# Fitting a nanobody to a bacterial acetyltransferase-like enzyme

The surface covered by this nanobody was a stretch of β-strands and adjoining loops, with hydrophobic side chains set among polar and charged ones. It belonged to a bacterial enzyme of the acetyltransferase-like isoleucine patch superfamily. All structures and binding outcomes here were computed, not measured.

Target sequence: MKVANILRKLSWWYHAAKTLLFYRVFLKKCDGNFVIINPIIFTQQHCIIGKNVFIRNNARIEGVDHYEHTRFYPLIQIGENVSIEQNVHLTCADKIIIGSNTAIASNVTITDINHCYTDINLPPEKQPLQVNAVTIGTNCKIYNNAVILPGTILGTHNIVGANSVVSGVFPDYCVIAGAPAKIVKRHNPSTKNWEKVNQSGEFIN

Starting nanobody: QVQLVESGGGLVQAGGSLRLSCAASGFTISTDSMAWYRQAPGKEREWVAAIASSGSYTKYADSVKGRFTISRDNAKNTVYLQMNSLKPEDTAVYYCYVYGVKPYWGQGTQVTVSA

Backbone model:
Amino acid sequence: MKVANILRKLSWWYHAAKTLLFYRVFLKKCDGNFVIINPIIFTQQHCIIGKNVFIRNNARIEGVDHYEHTRFYPLIQIGENVSIEQNVHLTCADKIIIGSNTAIASNVTITDINHCYTDINLPPEKQPLQVNAVTIGTNCKIYNNAVILPGTILGTHNIVGANSVVSGVFPDYCVIAGAPAKIVKRHNPSTKNWEKVNQSGEFIN
Amino acid sequence: QVQLVESGGGLVQAGGSLRLSCAASGFTISTDSMAWYRQAPGKEREWVAAIASSGSYTKYADSVKGRFTISRDNAKNTVYLQMNSLKPEDTAVYYCYVYGVKPYWGQGTQVTVSA
């Protein structure tokens, strides 16, 4: 057996043990088989995690329960069989849901938090938070560097293209891309094909 | 146990209106996004409308846009679908849906629109 293979197995068991002893203990709920690798911030008390969840290096998974003089009750729910790649940034003051079997690529940002900016007498950072829950459906794929903004709802089996900035409500079986993101393809149940759509998200035919 | 119960379906003439209700029990919908789906005979279930937990964002399928309105009353733990200017093509079983780590479906309510 090669030394490199032994070292990789030991490293995996180290991270699994660290998850079991430190990160799972304070979770709101965990259904099993969870591994997180070296998170930057992980507020476990705000998280409910399904089984078979892997969160790669340098994630920030943060529930925000206070800002200025306002108390929040954040809840981060991650479904079963979810994978989250490196450097994912998730901030939550209300609710973020990641549906089962969804895969999130590296450097994705997900937030339900904005700052108000309309009072020109205060810096935006001194203005109240505006919070709108985010829902990511089941069986989604969110590619590298995408940004999921407050209030976003992704239906089942949505594909978010790399570098997209996503806001709004998207039905099931969409390919979504751009900044600001738009639906670029949809599964058409009548033809059983993935077809281009117009600016309104309608089939061109 | 989580449960969604739809009501308000029935038979209606084309051009008429119906209001569907979806009562949730076993959980509080105030933090959940909700949707309506429908399934016509011989067709796959299709998304109709969705509403964010705050009620601030809604979206409709193109086939119902301008005719249907989704709303929520968090105090009554209930989601509504107001259906106006009904067409025979709207005939389907309508399902309430809660977004989540795993989907929850209602039992469905039949809507039949006669010509």
């Amino acid at each position: 057996m090669k030394v490199a293979n032994i070292l990789r197995k030991l490293s995996w068991w180290y991270h699994a043990a660290k998850t079991l002893l430190f990160y799972r203990v304070f979770l709101k709920k965990c259904d099993g088989n969870f591994v997180i690798i070296n998170p930057i911030i992980f507020t476990q008390q705000h998280c409910i995690i399904g089984k078979n969840v892997f969160i790669r290096n340098n994630a920030r998974i943060e529930g925000v329960d206070h800002y200025e003089h306002t108390r929040f009750y954040p809840l981060i729910q991650i479904g079963e069989n979810v994978s989250i790649e490196q450097n994912v940034h998730l901030t939550c003051a209300d609710k973020i849901i990641i549906g089962s079997n969804t895969a999130i690529a590296s450097n994705v940002t997900i937030t339900d938090i904005n700052h108000c900016y309309t009072d020109i007498n205060l810096p935006p950072e001194k203005q109240p938070l505006q919070v709108n829950a985010v829902t990511i459906g089941t069986n989604c794929k969110i590619y590298n560097n995408a940004v999921i903004l407050p209030g976003t709802i992704l239906g089942t089996h949505n594909i978010v293209g790399a570098n997209s900035v996503v806001s709004g409500v998207f039905p099931d079986y969409c390919v979504i891309a751009g900044a600001p993101a738009k639906i670029v393809k949809r599964h058409n149940p009548s033809t059983k094909n993935w077809e281009k759509v117009n600016q309104s998200g309608e089939f061109i035919n | 146990q989580v449960q969604l119960v739809e009501s308000g379906g029935g038979l209606v003439q084309a051009g008429g209106s119906l209001r569907l209700s979806c009562a949730a029990s076993g959980f509080t919908i105030s933090t959940d996004s909700m949707a309506w789906y429908r399934q016509a005979p011989g067709k796959e279930r299709e998304w109709v409308a969705a509403i964010a937990s705050s009620g601030s964002y809604t979206k409709y399928a193109d086939s119902v846009k301008g005719r249907f309105t989704i709303s929520r009353d968090n105090a009554k733990n209930t989601v509504y679908l107001q259906m106006n200017s009904l067409k025979p093509e709207d005939t389907a079983v309508y399902y309430c849906y809660v977004y989540g780590v795993k989907p929850y479906w209602g039992q469905g309510t039949q809507v039949t629109v006669s010509a």

Numbering is sequential along each chain and follows no antibody scheme. All three CDRs met the target, and so did the framework: binder Y37 hydrogen-bonded to target D172, and binder W47 lay against target P171. Each variant was built on the working design, meaning the best one up to that point.

## 1. T31A+D32R+V101R

Binder T31 rested against target K95, with which binder D32 formed a salt bridge. In CDR3, V101 covered target Q77, I78 and G79, its backbone hydrogen-bonded to target S100. The mutations made for a far worse predicted binder and were dropped. No reliable pose emerged. An arginine facing K95 may have been repelled, but that change was not tested alone.

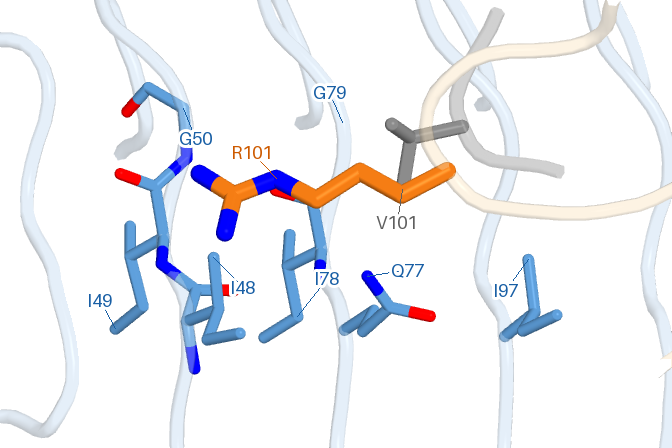
V101R laid onto the earlier pose near target Q77, I78 and G79, with the old side chain gray, the new one orange and target residues blue. The close-ups each come from a single predicted structure, whose polar contacts are dashed; the discussion ignores those that don't recur across predictions.

## 2. Y57W

In CDR2, Y57 leaned on target N132 and G151. Tryptophan was predicted to destabilize the complex, so tyrosine stayed. The indole kept N132 and exchanged G151 for target I153, while binder K102 reached target E80. The larger ring probably cost more to accommodate than those contacts returned.

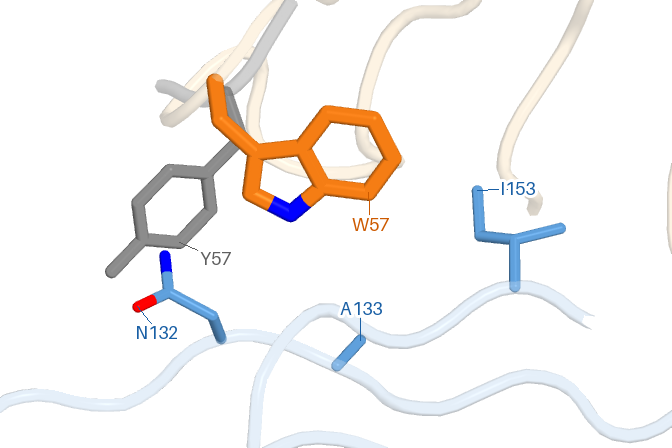
Y57W beside target N132, A133 and I153, with the old binder laid onto the new pose.

## 3. D32L+S33G+G100L

Binder D32 paired with target K95, and binder S33 hydrogen-bonded to target T135 while touching I153. In CDR3, G100 grazed target I97 and G99. Predicted affinity was severely compromised, and the variant was set aside. It had no dependable placement. Removing polar contacts while altering the flexibility of two loops could have been responsible.

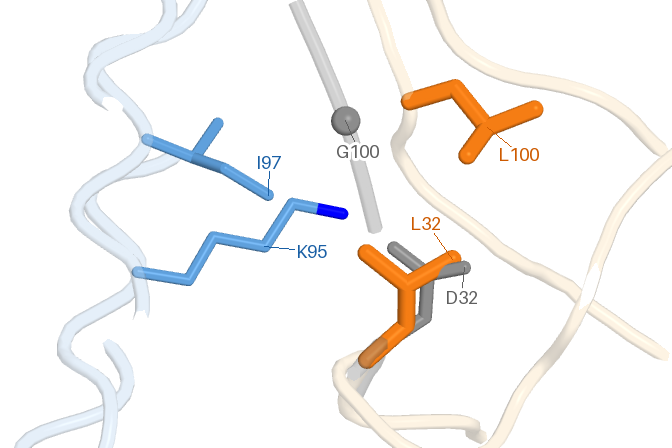
D32L+G100L laid onto the earlier pose, with target K95 and I97.

## 4. S33H+V101H+K102Q

Binder S33 sat against target T135 and I153, binder V101 spanned target Q77 to G79, and binder K102 brushed target S100. The predicted consequence was greatly weakened binding, and none of the mutations was kept. The complex could not be modelled convincingly, perhaps because the histidine rings crowded sites that had held smaller residues.

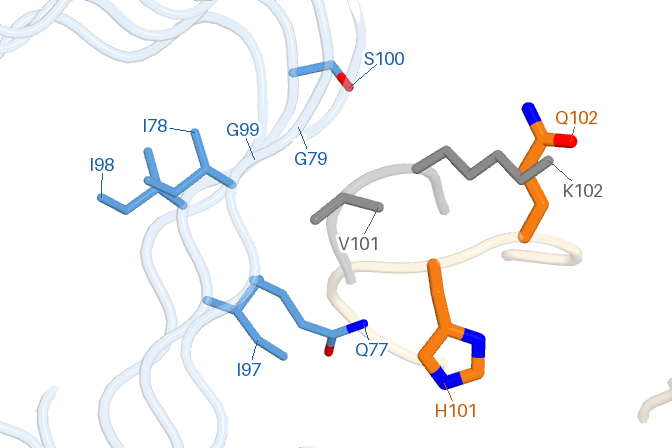
V101H+K102Q laid onto the earlier pose, near target Q77, G79, I97 and S100.

## 5. Y57W+G100P+V101T

Binder Y57 contacted target N132 and G151. In CDR3, G100 skimmed target I97 and G99, beside the backbone link from V101 to target S100. This combination gave a much poorer binder in the prediction and was discarded. No clear pose was found. Y57W had already been unfavorable alone, and proline at binder position 100 may also have distorted the loop.

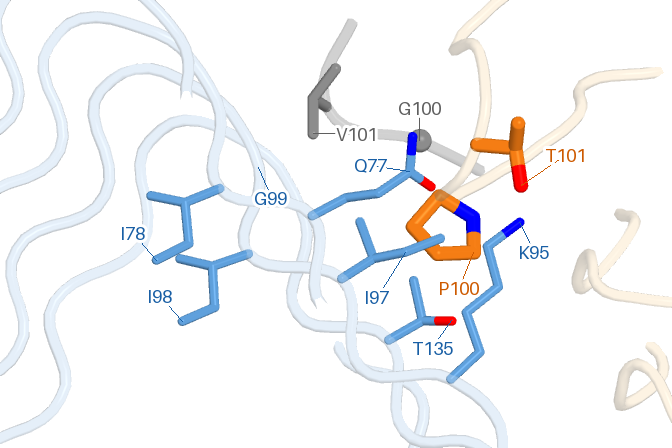
V101T+G100P laid onto the earlier pose, near target Q77, I97 and G99.

## 6. Y57W+Y99F+P103S

Binder Y57 lay on target N132 and G151, binder Y99 lay on target T135 and I153, and binder P103 just reached target T138. The mutations strongly destabilized the modelled complex, leaving the working design as it was.

The nanobody shifted. Its S103 hydrogen-bonded to target T156, its F99 extended to target L154 and G155, and its E44 formed a salt bridge with target R186. However, binder D32 lost target K95, binder S33 lost target I153, and binder Y37 lost its hydrogen bond to target D172. The new contacts apparently did not compensate.

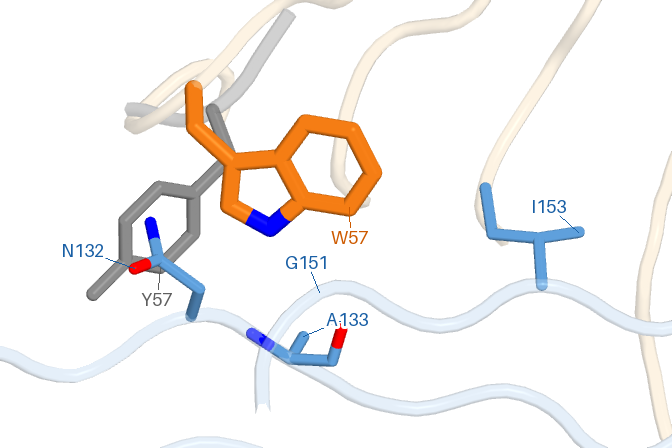
Y57W near target N132, G151 and I153, with the old binder laid onto the new pose.

## 7. Y57S

Serine replaced binder Y57, which had rested on target N132 and G151. Predicted affinity improved, and this became the working design. S57 made only glancing contact with target V169. Binder K102 gained target E80, but it had also done so with Y57W, making that an unlikely full explanation. Serine ahead of tyrosine, and tyrosine ahead of tryptophan, suggested that bulk was a burden here.

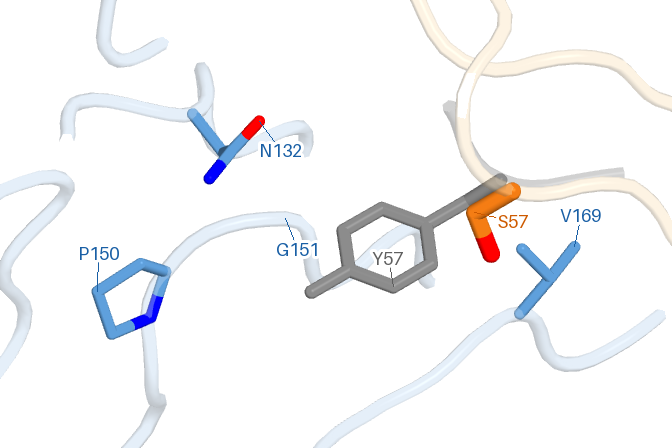
Y57S with target N132, P150, G151 and V169.

## 8. A50Y

In CDR2, A50 lay just within reach of target V169. Binding was predicted to weaken sharply, so alanine was retained. The tyrosine met target I153 and the pose moved, separating binder S33 from I153 and binder W47 from target P171. The hydrogen bond from binder Y37 to target D172 broke again. Despite some new contacts, the ring seemed to have levered the nanobody out of its seat.

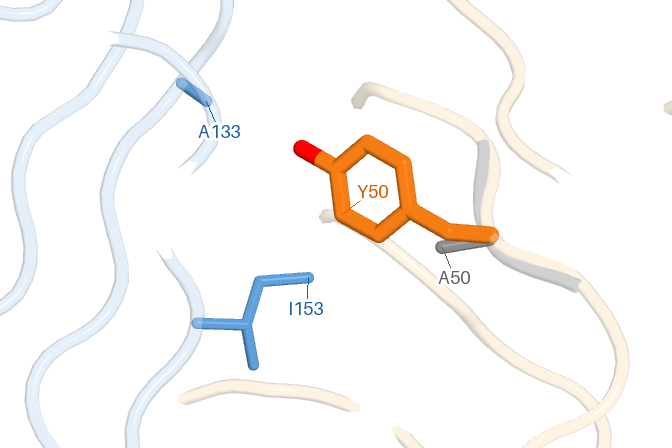
A50Y near target A133 and I153, with the old binder laid onto the new pose.

## 9. T28S

In CDR1, T28 had no persistent contact with the target. Serine made for an essentially unchanged predicted binder and was not carried forward. It found no steady partner either, so the missing methyl group presumably mattered little.

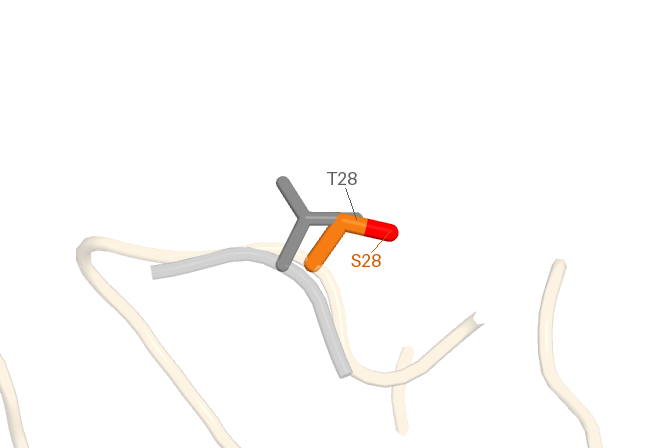
T28S, with no target residue close enough to be drawn.

## 10. D32Y+S33A+V101P

Binder D32 held the salt bridge to target K95, binder S33 touched target I153, and binder V101 covered target Q77 to G79. Together the mutations stabilized the computed complex, and all three joined Y57S in the working design.

Y32 gave up the salt bridge, hydrogen-bonded to target Q77 and lay against both Q77 and I97. A33 retained I153. P101 touched Q77 and preserved the backbone hydrogen bonds to target S100, which proline can accept through its carbonyl. Binder K102 lost its salt bridge to target E80. Aromatic packing and a stiffer CDR3 plausibly outweighed the lost charge pairs, though no single mutation could be credited.

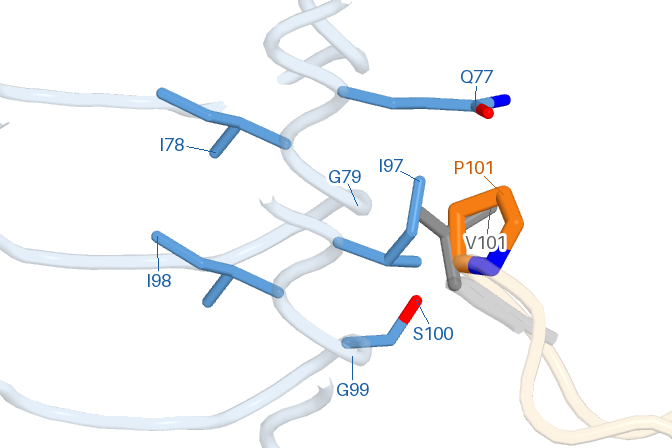
V101P with target Q77, G79, I97 and S100.

## 11. T31W+A33W+K102M

Binder T31 and A33 rested on target K95 and I153 respectively, while binder K102 lightly touched target S100. Expected affinity was badly compromised, and the variant was dropped. Without a trustworthy pose the cause was uncertain, but a tryptophan where only a methyl group had faced I153 was a reasonable suspect.

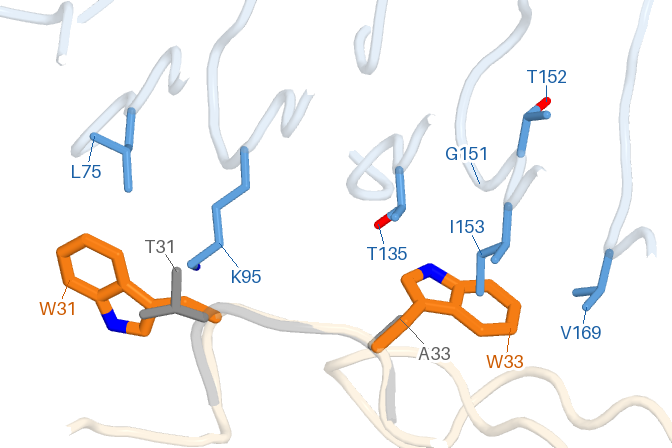
A33W+T31W laid onto the earlier pose, near target L75, K95, T135 and I153.

## 12. Y99W+G100P+P101A

These CDR3 residues ran across the target, Y99 on its T135 and I153, G100 near its I97 and G99, and P101 at its Q77 and S100. The computed consequence was much weaker binding, so the loop stayed as it was. No binding mode could be assigned with confidence. Moving the proline one place earlier may have bent the backbone away from S100, and the larger ring may have added crowding.

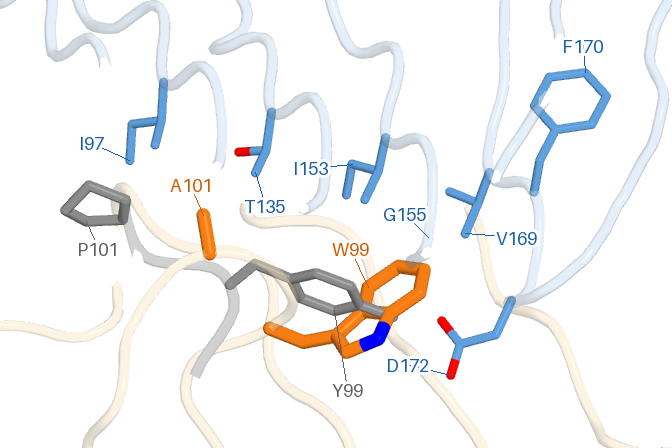
Y99W+P101A with target I97, T135, I153 and V169.

## 13. S54N+Y99F+G100T

Binder S54 had no lasting target contact, binder Y99 sat on target T135 and I153, and binder G100 grazed target I97 and G99. The set made for a better predicted binder and was taken into the working design.

F99 kept the same partners without a hydroxyl, which may have suited the nonpolar I153. N54 only brushed target N132, and T100 had no steady contact, but binder P101 now also lay against target G79 and I97, suggesting a better-seated loop. Y99F had also appeared in the unfavorable variant 6, and the gain could be assigned only to the combination.

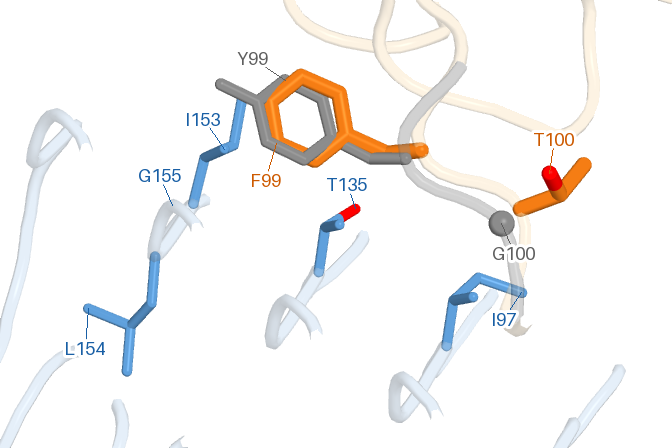
Y99F+G100T with target I97, T135 and I153.

## 14. K102D

Binder K102 made marginal contact with target S100. Reversing its charge left the predicted stability of the complex about the same, and lysine was kept. The aspartate hydrogen-bonded to S100 but sat near the negative charge of target E80, so the two effects may have cancelled.

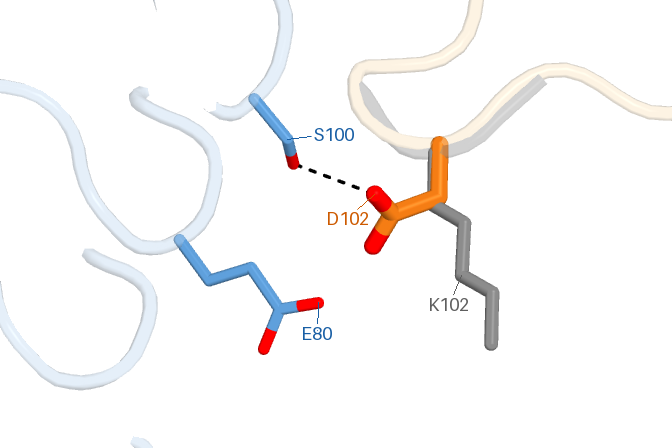
K102D with target E80 and S100.

## 15. A33Y

Binder A33 sat against target I153. With tyrosine there, predicted affinity fell steeply, and alanine stayed. The nanobody no longer had a credible pose. Because this mutation came alone, it gave the clearest indication that the position lacked room for a ring, consistent with the earlier histidine and tryptophan variants.

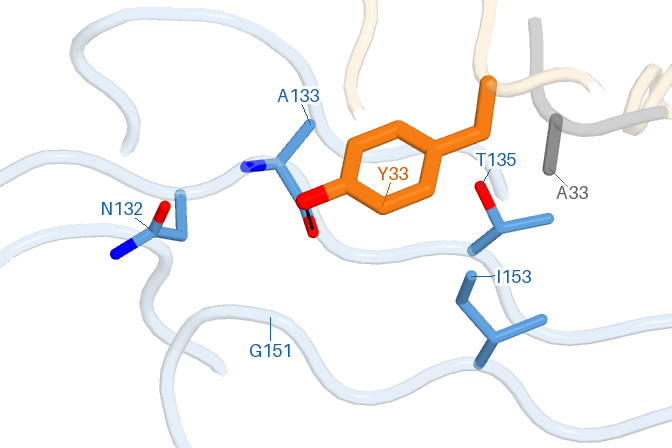
A33Y with target N132, T135, G151 and I153.

## The resulting design

The best design overall was variant 13, carrying D32Y+S33A+S54N+Y57S+Y99F+G100T+V101P. It was predicted to bind far better than the starting nanobody, with a confidently modelled interface.

Final sequence: QVQLVESGGGLVQAGGSLRLSCAASGFTISTYAMAWYRQAPGKEREWVAAIASNGSSTKYADSVKGRFTISRDNAKNTVYLQMNSLKPEDTAVYYCYVFTPKPYWGQGTQVTVSA

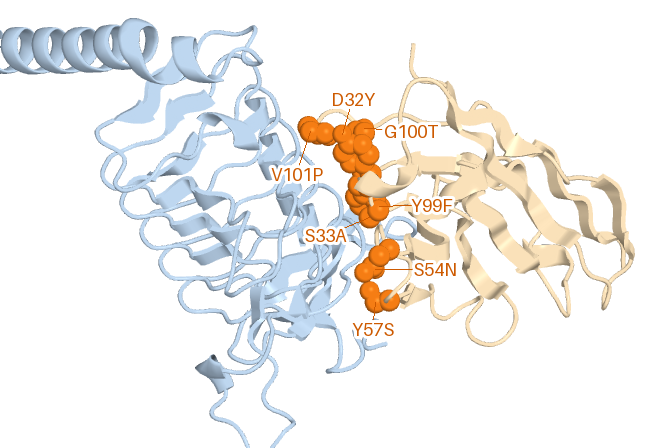
The whole final complex, with the target pale blue, the binder pale orange and side chains that differ from the start as orange spheres.

## What this target wants from a binder

The predictions favored close, uncrowded packing around target I97 and I153. On the I97 side, that meant a tyrosine at binder position 32, able to hydrogen-bond to target Q77, and a proline at 101 with its backbone bonded to target S100. Against I153, it meant a small residue at binder position 33 and a phenylalanine at 99. These residues arrived in groups, as did binder N54 and T100, so their individual contributions remained unresolved. Only the small, polar serine at binder position 57 was shown to be favorable alone.

Around this core, the favored pose kept binder T31, Y37, W47 and K59 on target K95, D172, P171 and V169 respectively. The predictions argued against aromatic bulk at binder positions 33, 50 and 57 and, less directly, against proline at 100. They also disfavored both variants that shifted the nanobody and broke the hydrogen bond from its Y37 to target D172, even though each gained a salt bridge elsewhere.